# A helical minibinder against serine-threonine kinase receptor-associated protein

The binder covered a patch of strands and loops on serine-threonine kinase receptor-associated protein. The strands offered aliphatic and aromatic side chains, while the loops carried mostly polar ones, several of them acidic.

Target sequence: MRPILLQGHERSITQIKYNREGDLLFSVAKDTVTNVWYSVNGERLGTYNGHTGAVWCVDCDWDTKNVLTGSADNSCRLWDCQTGKQLALLETNSAVRTCGFDYSGNIIMFSTDKQMGYQCFLNFFDLRDPQQIGTCT

Starting binder, 93 residues: GAEKHLRRMERLIKEIRKLAKKYPDGKGGEKELYRLKREFVKQLRRLIKEAKGRKEVVDLIEELINRTKGAENPHILKFFARRAHFRVRRRLQ

Structure prediction before any mutation:
């Protein structure tokens, strides 16, 4: 079996994820690009553009509606899976290394990197309340 | 039964891909887009009987029909048609 060639990243891929159905594959890389692929044959279906630094993490919600990415550009971004539209930008004080949705897709989680003088934090944000930025538990 | 309509969907997906390549900015080709949407919906409707009364599968196909009608350019239709074909085939196995 030959590996599927994913032409669309110029730098190292940092994470890949399937959606729940298994028909989509998401990839993020140091080249600031996030791609979505049809998992069966590797066809690139779209790209999520906006990050200005290496993208470290990616997740897709349970219903395959939204995509979440975290980056060395000190942001976590939310994307409409089908259209590629950026739905939200959450600025952070340091790189976002991990990110994810809860089961409902209404809550996002992300961690920020430890840097000189800064603690590593786990953050939660409720997408239904846009004024609830940075609420942590 | 179902395989005939699934293969027709695959052929339609090839046409949708060609349309998307012809209009990389998603502007233009509205007449062909409408035709492809209509034909893809036709195959989805024919697949409803293959669901053999399973409500969850019928509901899925009805949702897919509505989403296909709403696709506003060839790239969105391409994305959705790939997903629709996969999801329906998986449930009709």
């Amino acid at each position: 079996m030959r590996p599927i060639l994913l032409q669309g990243h110029e730098r190292s891929i940092t994470q890949i994820k399937y959606n729940r159905e298994g028909d989509l594959l998401f990839s993020v890389a140091k080249d600031t690009v996030t791609n979505v692929w049809y998992s069966v044959n590797g066809e690139r279906l779209g790209t999520y553009n906006g990050h200005t630094g290496a993208v470290w993490c990616v997740d897709c919600d349970w219903d395959t509606k939204n995509v979440l990415t975290g980056s060395a550009d000190n942001s976590c971004r939310l994307w409409d899976c089908q259209t590629g539209k950026q739905l939200a930008l959450l600025e952070t004080n340091s790189a976002v290394r991990t990110c994810g949705f809860d089961y409902s897709g209404n809550i996002i989680m992300f961690s920020t990197d430890k840097q000189m003088g800064y603690q590593c934090f786990l953050n939660f944000f409720d997408l239904r309340d846009p004024q609830q930025i940075g609420t942590c538990t | 039964g179902a395989e005939k309509h699934l293969r027709r969907m695959e052929r339609l997906i090839k046409e949708i891909r060609k349309l998307a390549k012809k209009y990389p900015d998603g502007k233009g080709g509205e007449k062909e887009l409408y035709r492809l949407k209509r034909e893809f919906v036709k195959q989805l409707r024919r697949l409803i009987k293959e669901a053999k009364g399973r409500k969850e599968v019928v509901d899925l196909i009805e949702e897919l029909i509505n989403r296909t009608k709403g696709a506003e350019n060839p790239h969105i239709l391409k994305f959705f048609a790939r997903r629709a074909h996969f999801r329906v085939r998986r449930r009709l196995q």

The binder's fourth helix lay across the target's strand residues Leu24, Val36, Tyr38 and Leu45, reaching loop residues that included Glu21, Asp23, Glu43 and Gln82. All structures and binding effects described here were computed, not measured. Each round made one change to the working design, the best-ranked binder up to that point.

## The second helix and the face toward target Glu21 and Asp23

For Q43E in round 1, the model expected binding to hold. Neither glutamine nor glutamate at this position in the binder's second helix kept a contact with the target. Elsewhere, binder Phe86 lost its contact with target Tyr38 at no evident cost. Gln43 stayed.

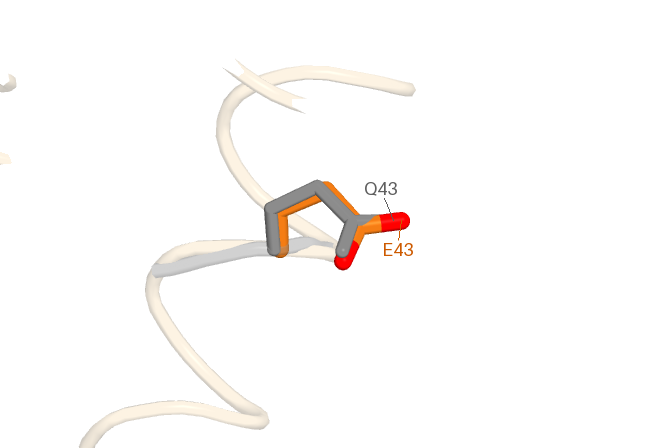
Q43E, with the old side chain in gray and the new in orange; target residues, blue in other close-ups, were too distant to draw. Only one of the repeated predictions is pictured each time, with dashes for its possible hydrogen bonds; only those that persist from model to model count as bonds in the text.

In round 2, the modeled complex suggested that F86R greatly loosened binding. Phe86, on the binder's fourth helix, had rested against target Asp23, Tyr38 and Val40, whereas the arginine variant could not be placed reliably. Despite the nearby aspartate, a flexible, charged chain was probably a poor substitute for a ring against tyrosine and valine.

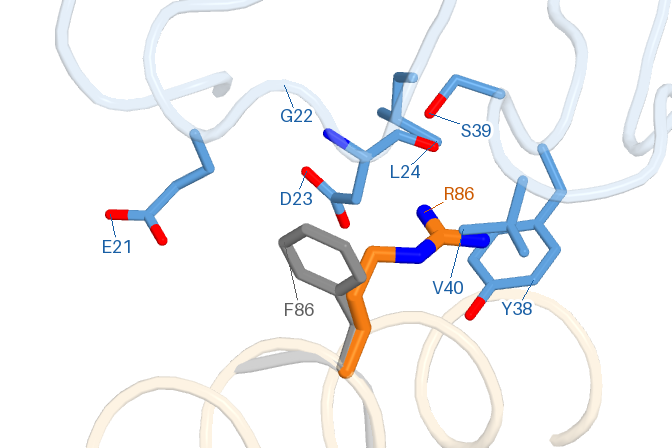
F86R laid onto the earlier design's pose, near target Asp23, Tyr38 and Val40.

The round 3 variant, R87Y, had far lower predicted affinity than the working design. Binder Arg87, next along the helix, had lain against target Glu21; with tyrosine, the binder's position became uncertain. Losing a positive charge beside this acidic loop was a plausible cause.

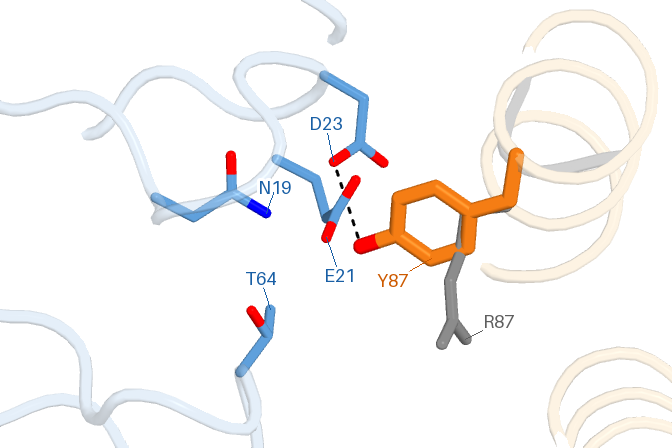
R87Y beside target Asn19, Glu21, Asp23 and Thr64.

R83L, in round 4, was a large predicted loss for binding. Arg83 of the fourth helix had formed a salt bridge with target Asp23 while leaning on Leu24 and Thr64. The variant had no dependable pose. Leucine offered hydrocarbon surface but no charge, suggesting that nonpolar packing alone was insufficient here.

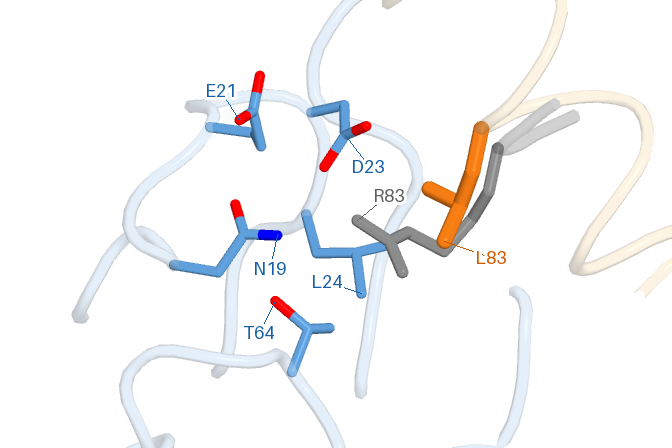
R83L among target Asp23, Leu24 and Thr64.

## The third helix and the fourth helix's contact face

Under R67M in round 5, predicted binding was essentially unaffected. Arg67, on the binder's third helix, had hydrogen-bonded to target Gln82, and methionine made no lasting contact. That bond therefore seemed dispensable, although the working design kept its arginine.

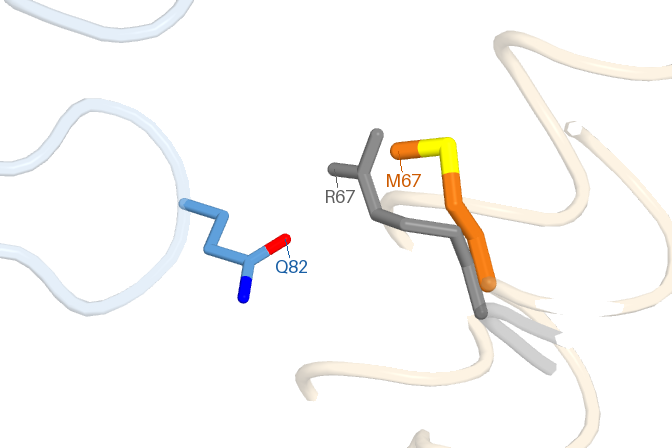
R67M next to target Gln82.

When R83K entered the working design in round 6, predicted binding declined, though less than with leucine. No trustworthy pose showed whether lysine could reproduce arginine's contacts with target Asp23, Leu24 and Thor64. Keeping the charge may have helped, but lysine lacks the reach and the flat, hydrogen-bonding guanidinium group of arginine.

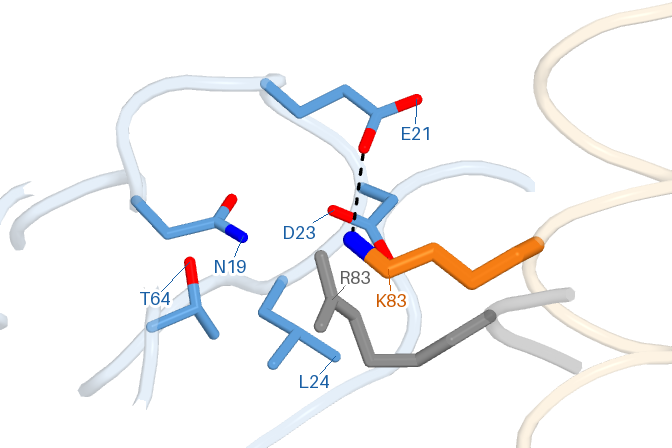
R83K with target Asp23, Leu24 and Thor64.

For F86L in round 7, the model expected binding to fall sharply. The phenylalanine's fit against target Asp23, Tyr38 and Val40 gave way to an uncertain placement. Since leucine is also hydrophobic, the size and flatness of the ring probably mattered as well.

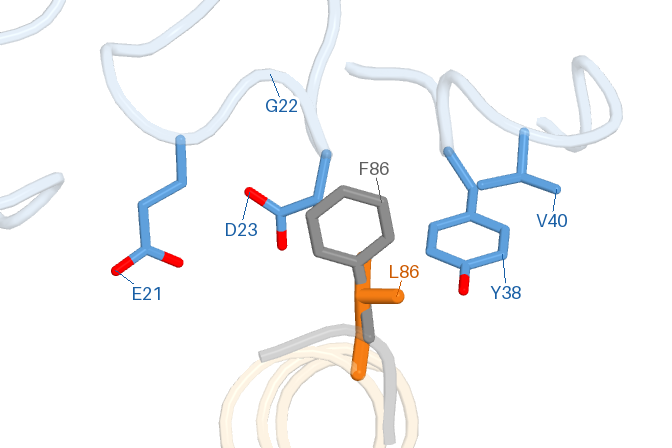
F86L facing target Asp23, Tyr38 and Val40.

In round 8, the modeled complex suggested that L64Y tightened binding, and the change was carried forward. Neither leucine nor tyrosine at this third-helix position touched the target consistently, but binder Lys78 gained a contact with target Leu45. The larger side chain may have shifted the fourth helix, though the contacts gave no direct explanation.

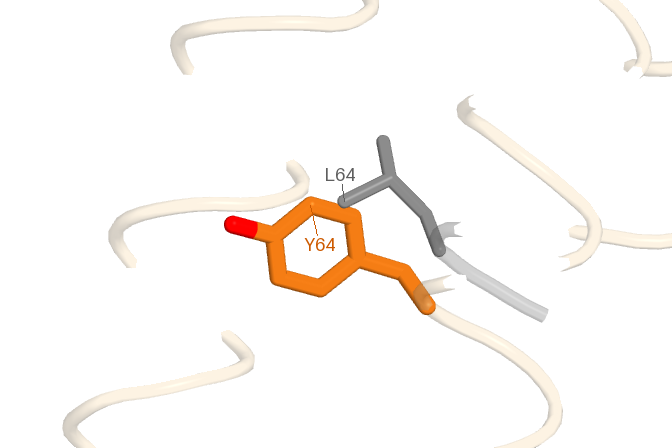
L64Y, with no target residue near enough to draw.

The round 9 variant, F79N, had far lower predicted affinity than the working design, which now carried Tyr64. Phe79 of the fourth helix had nestled among target Leu24, Leu45, Cys81 and Gln82; with asparagine, the model found no convincing arrangement. A small polar amide presumably could not cover this largely nonpolar patch.

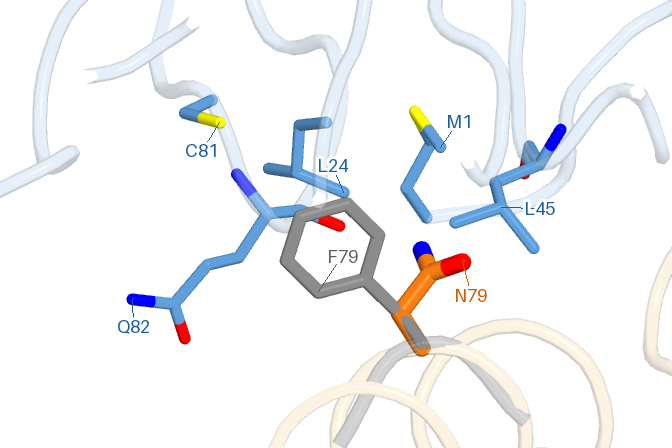
F79N laid onto the earlier design's pose, near target Leu24, Leu45, Cys81 and Gln82.

F86Y, in round 10, was neutral for predicted binding. Tyrosine preserved the contacts with target Asp23, Tyr38 and Val40 and also reached Glu21. Taken with the arginine and leucine results, this pointed to a need for an aromatic ring, with the hydroxyl adding little. Phe86 remained.

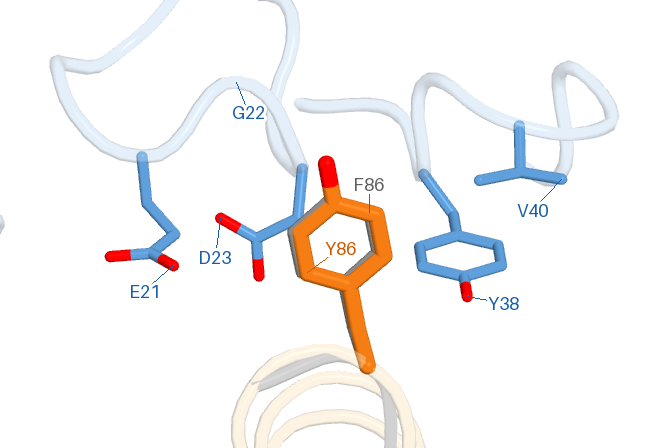
F86Y beside target Glu21, Asp23, Tyr38 and Val40.

## A binder loop and the surface around target Glu43

Under G26Y in round 11, computed binding was about the same, so glycine stayed. This binder loop position had no persistent contact with the target before or after, and the added ring apparently found nothing to settle against.

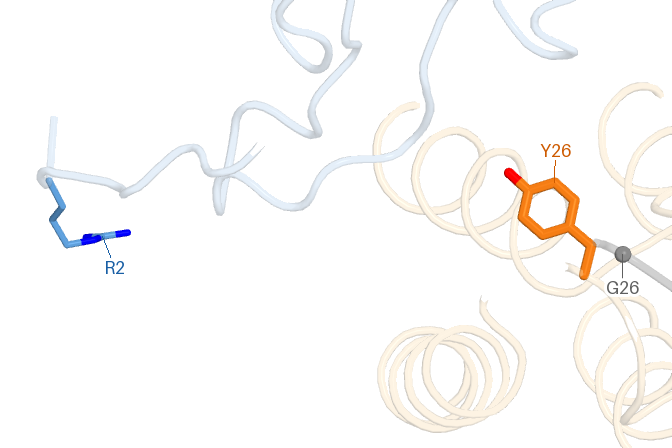
G26Y with target Arg2.

When R82N was introduced in round 12, predicted binding declined steeply. Arg82 of the fourth helix had lain against target Tyr38 and formed a salt bridge with Glu43. Asparagine kept only the Tyr38 contact, and binder Lys78 came away from target Leu45. The shorter side chain seemed unable to span this site.

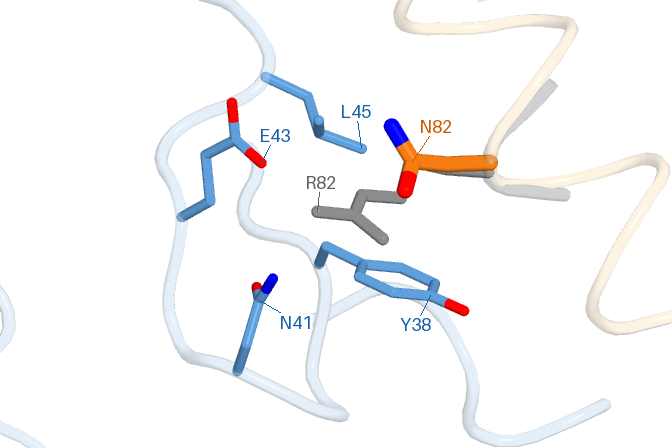
R82N near target Tyr38, Asn41, Glu43 and Leu45.

For G26D in round 13, the model expected binding to hold. Like glycine, aspartate formed no stable contact, even with the target's oppositely charged Arg2 in the vicinity. The working design was left as it was.

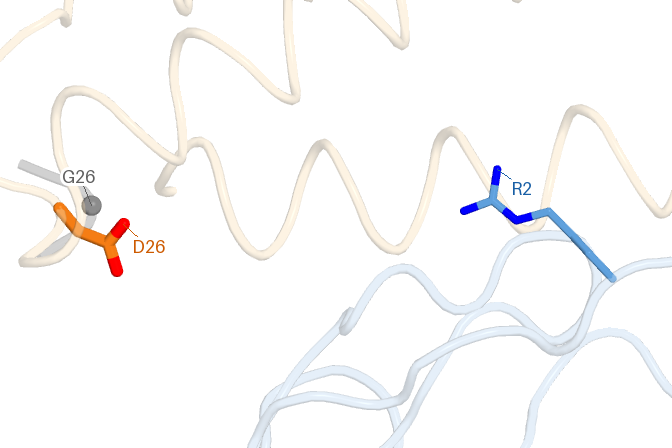
G26D with target Arg2.

In round 14, the modeled complex suggested that R82Y tightened binding, and it joined L64Y in the working design. Tyrosine gave up arginine's salt bridge but kept the contact with target Tyr38, pressed against Glu43 and Leu45, and hydrogen-bonded to Asn41 and Glu43. Broader packing combined with polar bonding apparently outweighed the lost charge.

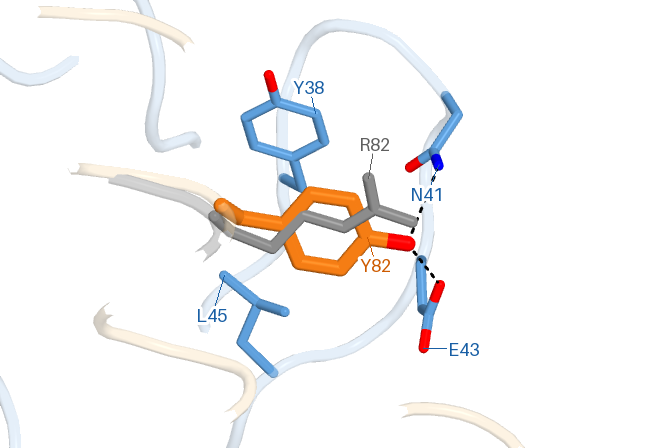
R82Y among target Tyr38, Asn41, Glu43 and Leu45.

## The middle of the fourth helix

The round 15 variant, F80V, had higher predicted affinity and became the working design. Both phenylalanine and valine touched target Gln82, but the neighbors changed. Binder Ile76 met target Gln82 and Thr83, and binder Phe79 met target Val36, restoring contacts seen in the starting design. The smaller side chain may have let the helix sit closer.

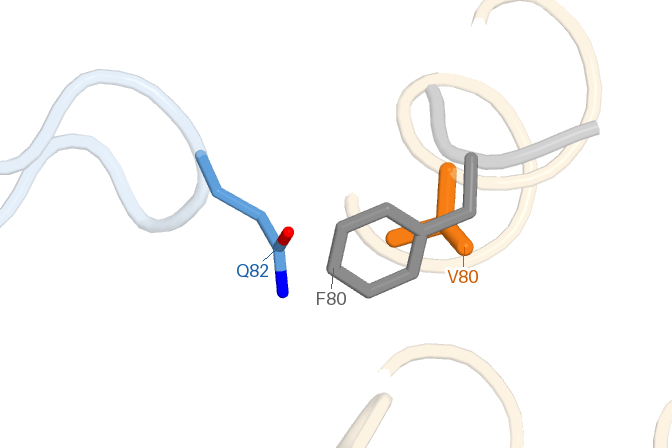
F80V next to target Gln82.

Y82Q, in round 16, was a large predicted loss for binding. Glutamine still touched target Tyr38 and hydrogen-bonded to Glu43, but lacked tyrosine's packing against Glu43 and Leu45 and its bond to Asn41. Binder Arg17 also stopped packing against target Glu43, while binder Lys78 lost target Leu45 and a hydrogen bond to the Arg44 backbone. The ring thus seemed to support the surrounding contacts too.

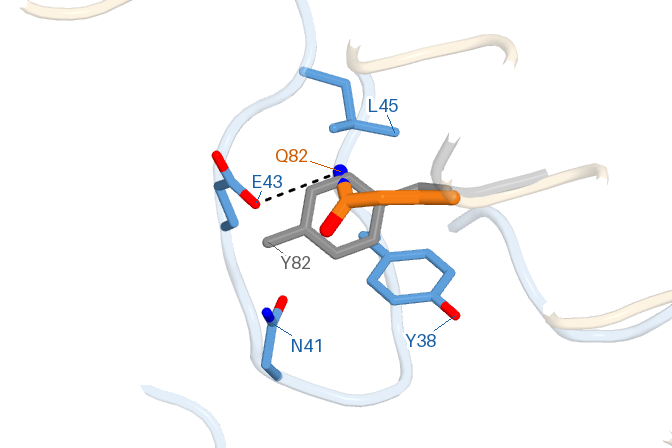
Y82Q near target Tyr38, Asn41, Glu43 and Leu45.

Under R83F in round 17, predicted binding was far worse. Where arginine had paired with target Asp23 and lain along Leu24 and Thor64, phenylalanine left the binding mode unresolved. As with leucine, nonpolar bulk was probably no replacement for the salt bridge.

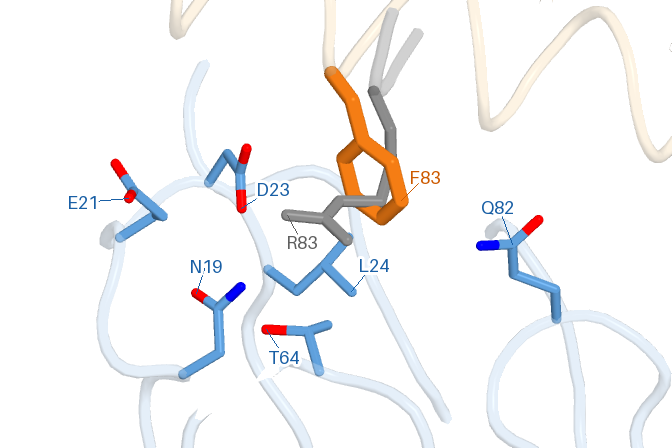
R83F with target Asp23, Leu24 and Thor64.

## The whole interface

The best design overall was L64Y/F80V/R82Y. It had a confidently modeled interface and was predicted to bind far better than the start.

Final sequence: GAEKHLRRMERLIKEIRKLAKKYPDGKGGEKELYRLKREFVKQLRRLIKEAKGRKEVVDLIEEYINRTKGAENPHILKFVAYRAHFRVRRRLQ

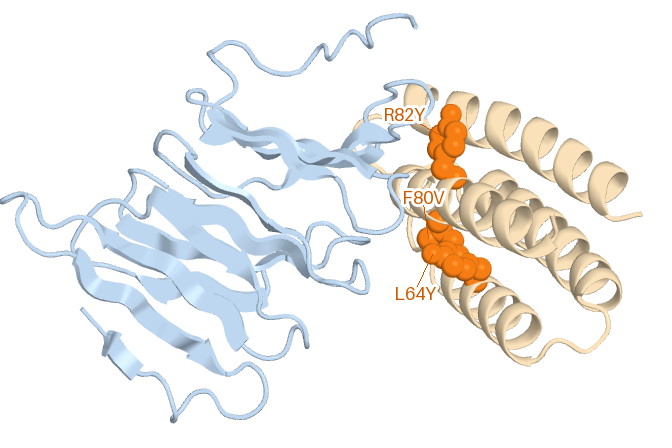
The final complex, with the target pale blue, the binder pale orange and side chains differing from the start as orange spheres.

The predictions favored an interface carried by binder positions 79, 82, 83, 86 and 87, with rings over the target's strands and arginines at its acidic loop. Phenylalanine suited position 79, against target Leu24, Val36 and Leu45. Tyrosine did best at 82, where it could both pack and hydrogen-bond, and either ring served at 86. Arginine was preferred at 83 and 87, forming salt bridges with target Asp23 and Glu21 respectively in the final model.

Around these positions, the predictions favored valine over phenylalanine at 80 and tyrosine over leucine at 64, and were indifferent to the changes tried at binder positions 26, 43 and 67. Binder Arg17, Ile76, Lys78 and Arg91 also contacted the target but were never varied. The changes to avoid, by these predictions, were polar amides at 79 or 82, a nonaromatic residue at 86, tyrosine at 87, and replacing Arg83, even with lysine.